Q: Which surface of the target does this binder cover? The target is an HTH rpiR-type domain-containing protein from Lachnospiraceae, possibly just one domain of it, and the design is a 71-residue minibinder.

Target: MLLEKLQEHKNFTAHEKDVAEYILSHLDQISELSAGELAKASYTSKATVVRLSQKLGLNGFQDLKITLTAEINQKSGSINCLQTSR

Starting design: MSRLERMLRRFIELYRRYGFRGSEEEARRLFEEMMRMNGDEVEEVEEMSEEDIEAHLEAMENMLRRRAAAQ

Predicted complex (target, then binder):
């Protein structure tokens, strides 16, 4: 699951962890962010966003957004649980 | 030479390295597609840092490798 990989930070650099944590904190907004907007919001770079997507085995940031949205929708009966933990 | 032209030249070298034989125009169209897959447009290249460009080319090489392996 992409969500689990983002939480585990396996082999992530410090900047890649920053991007992952931002994504996890803003799951309901990720589909509306550009790569540049995500980089600015997480205090990183487009390079970091692109490299993170590649480490996850994805075909870029667009693929990351599509895959993550599909996982959230796959858990549609559990979407409310994402907001109540942490 | 513009930053875009340098980046495109490096992409075409990768394109040939992985066995693709299309024209330069076909290679350019694929480059533009892969830019969009990375979340950017070719118009943004002149504003990208050198590290951003390197990361994009690394991602494009991975995409080319995967396409070549699927043949």
């Amino acid at each position: 699951m992409l969500l689990e990989k983002l939480q585990e930070h396996k082999n992530f650099t410090a900047h890649e962890k920053d991007v992952a944590e931002y994504i996890l904190s803003h799951l309901d907004q990720i589909s509306e962010l550009s790569a540049g907007e995500l980089a600015k919001a997480s205090y990183t770079s487009k390079a970091t966003v692109v490299r993170l997507s590649q480490k996850l085995g994805l075909n870029g940031f667009q693929d990351l957004k599509i895959t993550l949205t599909a996982e959230i929708n796959q858990k549609s009966g559990s979407i409310n649980c994402l907001q109540t933990s942490r | 030479m513009s930053r875009l032209e340098r980046m495109l030249r490096r992409f075409i070298e990768l394109y040939r390295r992985y066995g693709f034989r299309g024209s330069e125009e076909e290679a350019r169209r694929l480059f533009e597609e892969m830019m969009r897959m990375n979340g950017d447009e070719v118009e943004e290249v002149e504003e990208m840092s050198e590290e951003d460009i390197e990361a994009h080319l690394e991602a494009m090489e991975n995409m080319l490798r995967r396409r070549a392996a699927a043949q």

A: It covers a mostly helical patch. Target K46 and R51 supply positive charge, A47 and V50 form a small nonpolar surface, and Q54, N59 and the backbone of F61 and Q62 offer hydrogen bonds. All structures and binding effects here are computed predictions, not laboratory measurements.

Q: In the first round, does N38D sacrifice binding strength?

A: Yes, a great deal of predicted strength is lost. N38, in the binder's second helix, rests against target V50. Aspartate has nearly the same shape, yet the binder no longer has a reliable placement, perhaps because a charge is costly beside a nonpolar side chain. The starting design remains the running best.

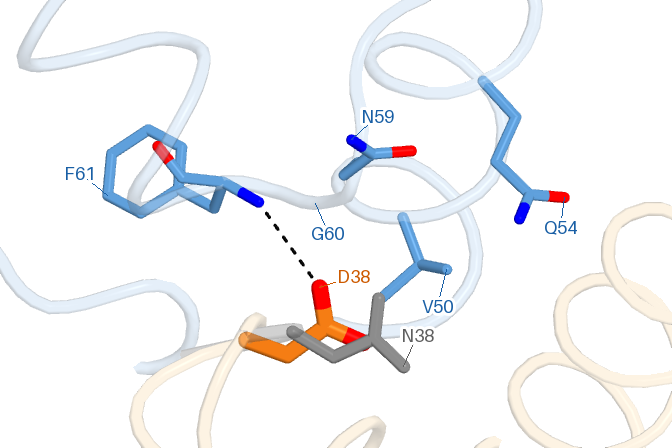
N38D near target V50, Q54 and N59, with the old side chain gray, the new one orange and target residues blue. Only one of the repeated predictions is pictured each time, with dashes for its possible hydrogen bonds; only those that persist from model to model count as bonds in the text.

Q: Is E58Q harmful or helpful to the complex?

A: Harmful, by prediction. E58, in the binder's fourth helix, forms a salt bridge with target R51. Glutamine has similar reach but no charge, and it makes no lasting contact, which suggests that the charge holds this pair together. E58 stays.

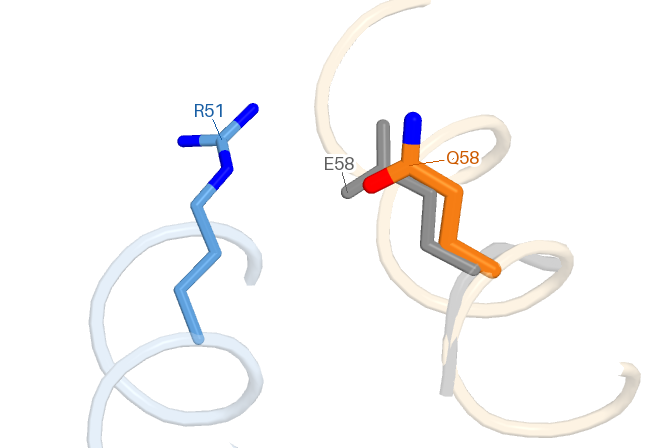
E58Q beside target R51.

Q: Is the R66Y variant better, worse or the same as the running best?

A: Far worse in predicted binding, so it is dropped. Binder R66, late in the fourth helix, hydrogen bonds to target N59, whereas tyrosine finds no consistent partner. A rigid, bulky ring may suit this polar loop of the target poorly.

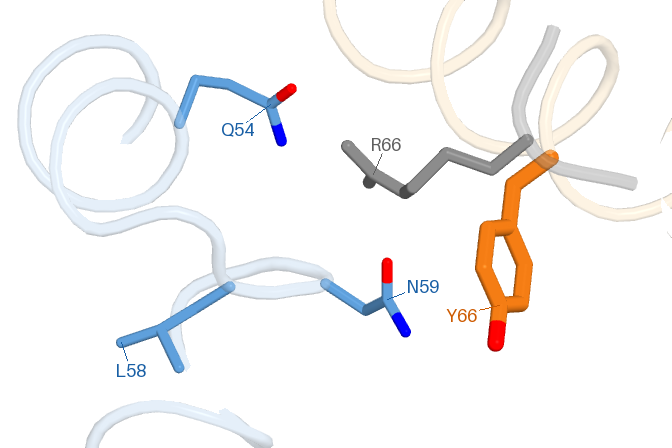
R66Y with target Q54, L58 and N59.

Q: Does A59V strengthen binding?

A: No, modelled binding gets much weaker. Binder A59, on the fourth helix, lies against target Q54. Valine reaches target V50 too, but binder E51 loses its packing with target A47, and binder A55 with target V50. The branched side chain seems to prop the helix away from the surface, and alanine is kept.

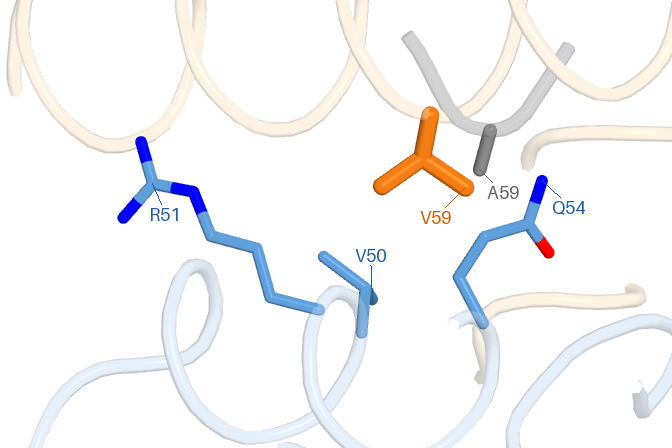
A59V among target V50, R51 and Q54.

Q: Does the M37F variant retain less affinity than the running best?

A: Yes, it is expected to retain less, and is set aside. Binder M37, in the second helix, touches target N59 and makes backbone hydrogen bonds with target F61 and Q62. Phenylalanine keeps the N59 and Q62 contacts but loses the bond to F61, possibly because fitting the ring shifts the backbone.

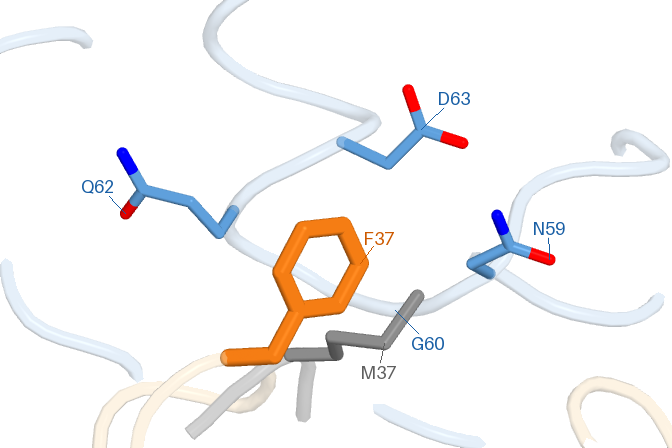
M37F with target N59, G60, Q62 and D63.

Q: Does R66Q sacrifice binding strength?

A: No, predicted strength is about preserved. Glutamine only grazes target N59, where arginine makes a hydrogen bond, while binder D52 gains a bond to the backbone of target K46. Arginine thus looks replaceable, and the lost bond alone probably does not explain the tyrosine result. With no clear gain, the running best keeps R66.

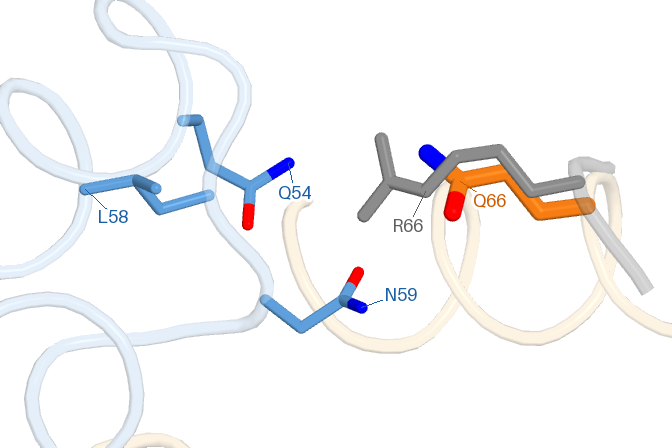
R66Q with target Q54, L58 and N59.

Q: Is N38K harmful or helpful to the complex?

A: Very harmful in the prediction. With lysine replacing the asparagine against target V50, the binder's position becomes uncertain. Both charges have now fared badly here, so the site appears to prefer a compact, neutral side chain. N38 stays.

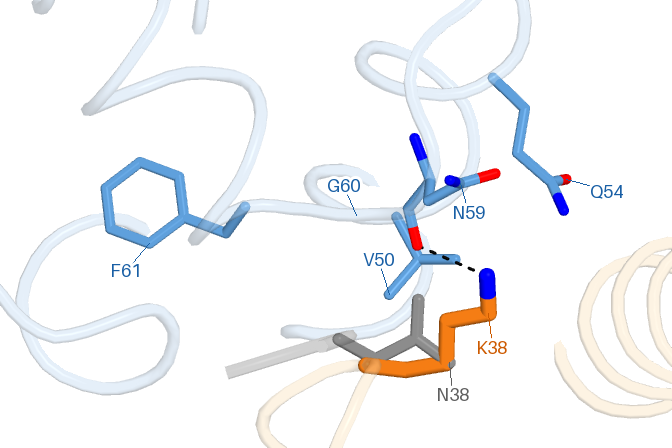
N38K near target V50, Q54 and N59.

Q: Is A55M better, worse or the same for binding the target?

A: Much worse, as computed. Binder A55, on the fourth helix, nestles among target A47, V50 and R51. The methionine variant has no dependable docked arrangement, plausibly because a space that fits a methyl group cannot take a long side chain. It is not kept.

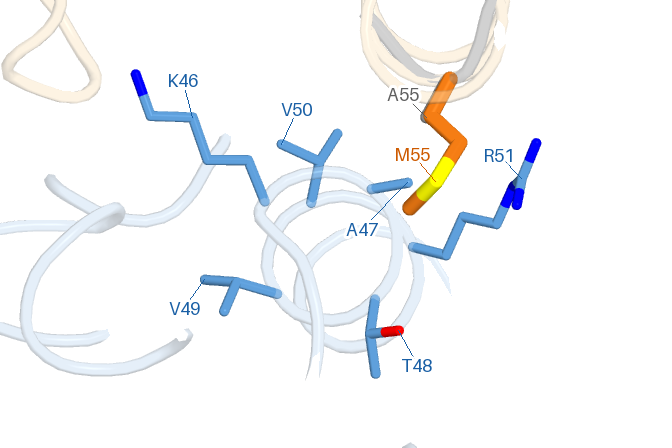
A55M, laid onto the earlier design's pose, among target A47, V50 and R51.

Q: Does H56W strengthen binding?

A: No, predicted binding gets far weaker. Binder H56, also on the fourth helix, leans on target V50. Tryptophan offers more nonpolar surface, but leaves the complex poorly defined. Its double ring may be too large for the space, and the running best is unchanged.

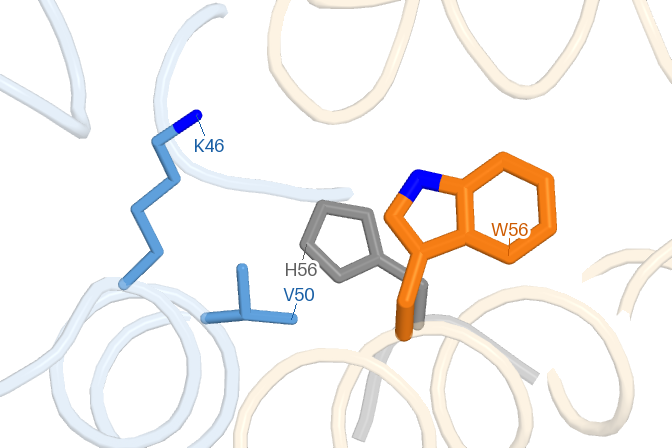
H56W beside target K46 and V50.

Q: Does the D52E variant retain less affinity than the running best?

A: Yes, far less by prediction. Binder D52, early in the fourth helix, sits against target K46 and hydrogen bonds to the backbone of target A47. Glutamate preserves the charge, yet no convincing binding mode emerges. Its extra carbon probably carries the carboxylate past that backbone group. D52 stays.

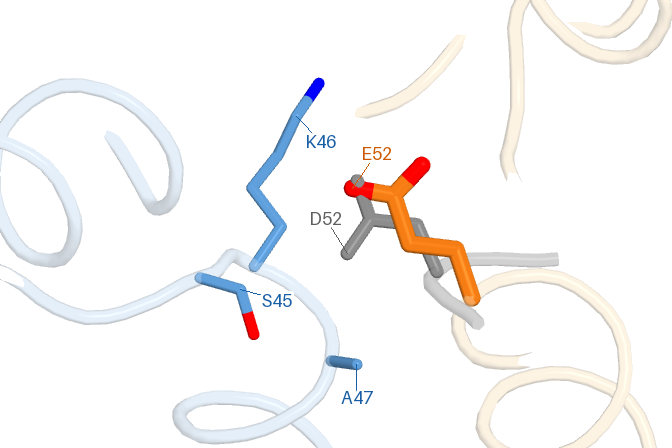
D52E with target S45, K46 and A47.

Q: Does A55E sacrifice binding strength?

A: Yes, the computed loss is large. Glutamate might in principle pair with target R51, but alanine's close fit against target A47, V50 and R51 gives way to an uncertain placement. As with methionine, crowding is the likely cause, perhaps worsened by burying a charge. Alanine remains.

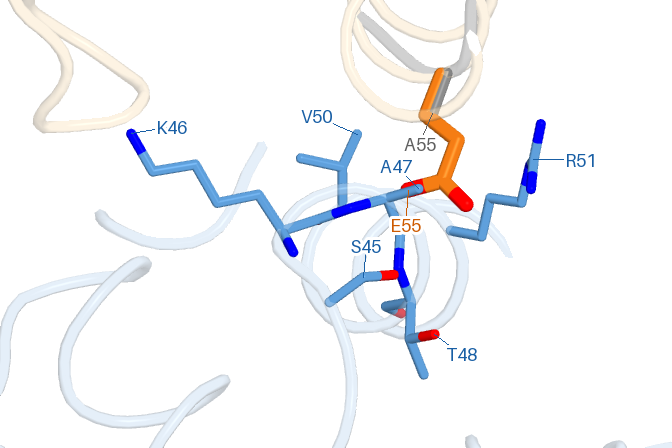
A55E, laid onto the earlier design's pose, near target K46, A47, V50 and R51.

Q: Is D40G harmful or helpful to the complex?

A: Helpful, according to the prediction, and this variant becomes the running best. D40, in a binder loop, lies against target K46 and forms a salt bridge with it. Glycine gives up both contacts, and binder A55 also loses touch with target V50, but binder G39 gains a backbone hydrogen bond with target A35. Glycine's flexibility may let the loop reach that partner, while binder E44 can still pair with target K46.

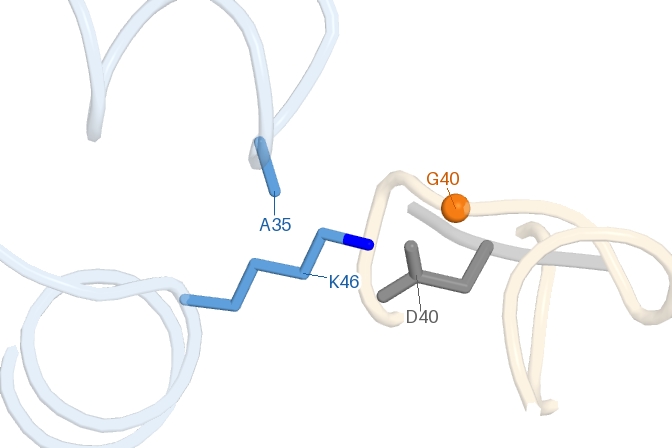
D40G with target A35 and K46.

Q: With D40G carried forward, is adding D52G better, worse or the same?

A: Far worse in modelled binding. Glycine removes the side chain that meets target K46 and the backbone of target A47, and the binder no longer settles reliably. It may also loosen the helix. Together with the glutamate round, this suggests a need for aspartate's particular reach, and D52 is retained.

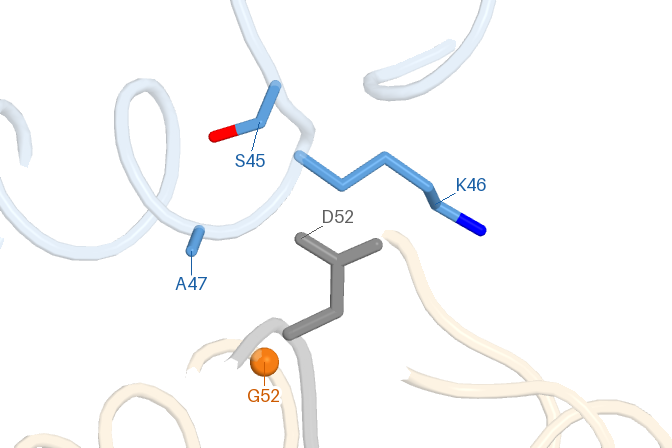
D52G with target S45, K46 and A47.

Q: Does E51R strengthen binding?

A: No, binding is predicted to weaken sharply. Binder E51, on the fourth helix, touches target A47 and forms a salt bridge with target R51. The substitution would set one arginine opposite another, and repulsion could explain why no trustworthy complex results. The glutamate stays.

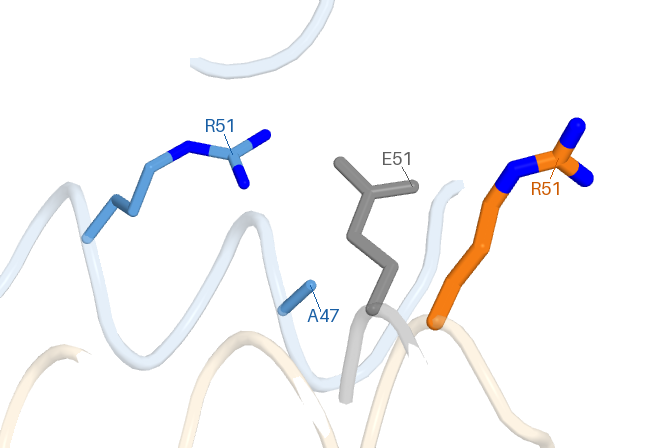
Binder E51R beside target A47 and R51.

Q: Does the E58R variant retain less affinity than the running best?

A: Yes, much less is expected, so it is discarded. Binder E58 is the other salt bridge partner of target R51, and reversing its charge leaves the docking in doubt. Neutral glutamine's smaller setback in the earlier round fits the idea that losing attraction hurts and adding repulsion hurts more.

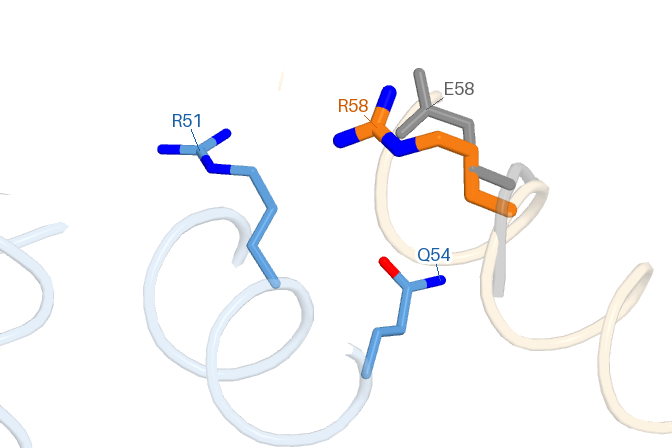
E58R beside target R51 and Q54.

Q: Does A59T sacrifice binding strength?

A: Yes, predicted strength falls steeply. Alanine fits against target Q54, whereas threonine leaves the binder without a clear seat. Threonine branches close to the backbone just as valine does, so shape seems to matter more here than polarity. A59 is kept.

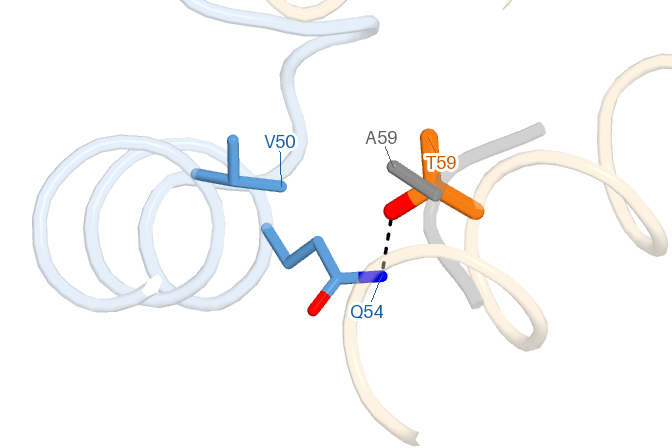
A59T with target V50 and Q54.

Q: Is E54M harmful or helpful to the complex?

A: Strongly harmful, as modelled. Binder E54, on the fourth helix, only brushes target R51, and methionine makes no persistent contact. Binder A55 regains target V50, but the bond between binder G39 and target A35 disappears. That loss, or less negative charge near target R51, may contribute, though the local contacts do not explain so large an effect. E54 stays.

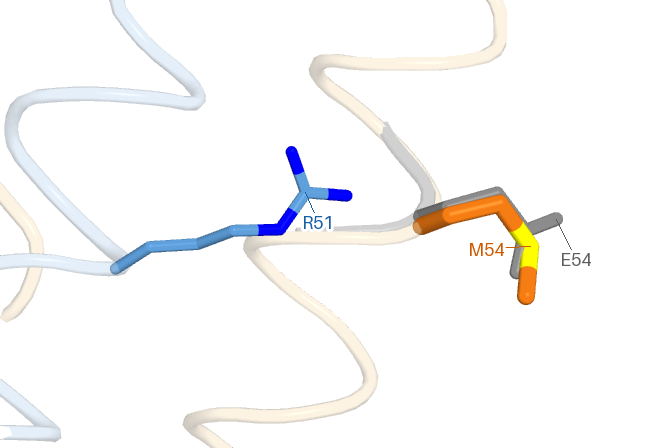
E54M near target R51.

Q: Is the H56F variant better, worse or the same as the running best?

A: Far better in predicted binding, and it becomes the running best. In the D40G design, binder H56 rests against target K46 and V50. Phenylalanine keeps both partners, while binder M37 loses its packing with target N59, so new partners for the ring do not explain the gain. A single nonpolar ring probably suits the valine and the lysine's carbon chain better than polar histidine, without the bulk of tryptophan, although that round precedes D40G.

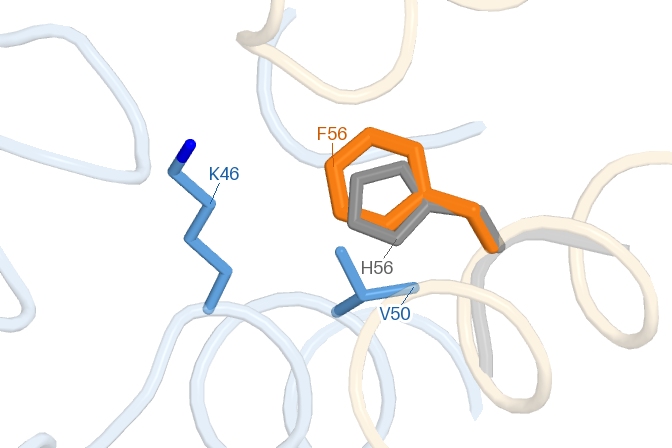
H56F beside target K46 and V50.

Q: Which design is best overall?

A: D40G+H56F, which has a confidently modelled interface and is predicted to bind far better than the start.

Final design: MSRLERMLRRFIELYRRYGFRGSEEEARRLFEEMMRMNGGEVEEVEEMSEEDIEAFLEAMENMLRRRAAAQ

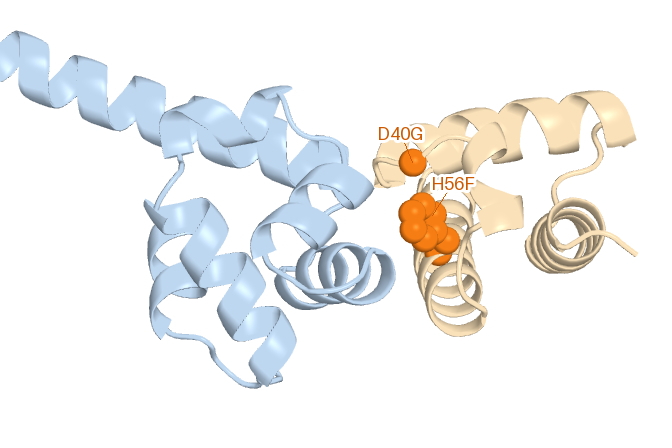
The whole final complex, with the target pale blue, the binder pale orange and the D40G+H56F positions as orange spheres.

Q: What does this target want from a binder?

A: The predictions favor a closely fitting helix with a nonpolar center and acidic flanks. On the binder, that means phenylalanine at 56 against target K46 and V50, with small alanines at 55 and 59. Binder E51 and E58 pair with target R51, with binder E54 favored nearby. Binder E44 and M48 meet target K46, and binder D52 reaches the backbone of target A47.

Elsewhere, they favor methionine at binder position 37, neutral asparagine at 38 and glycine at 40, an arrangement with backbone bonds to target A35, F61 and Q62. Binder N62, M63 and R66 cover target Q54 and N59. Glutamine serves about equally at 66, while positions 44, 48, 62 and 63 are untested.

They disfavor enlarging binder positions 55 or 59, putting a charge at 38, lengthening or removing the side chain at 52, and giving up the acids around target R51. Aromatic rings need careful placement: phenylalanine helps predicted binding at 56, but tryptophan there, phenylalanine at 37 and tyrosine at 66 all weaken it.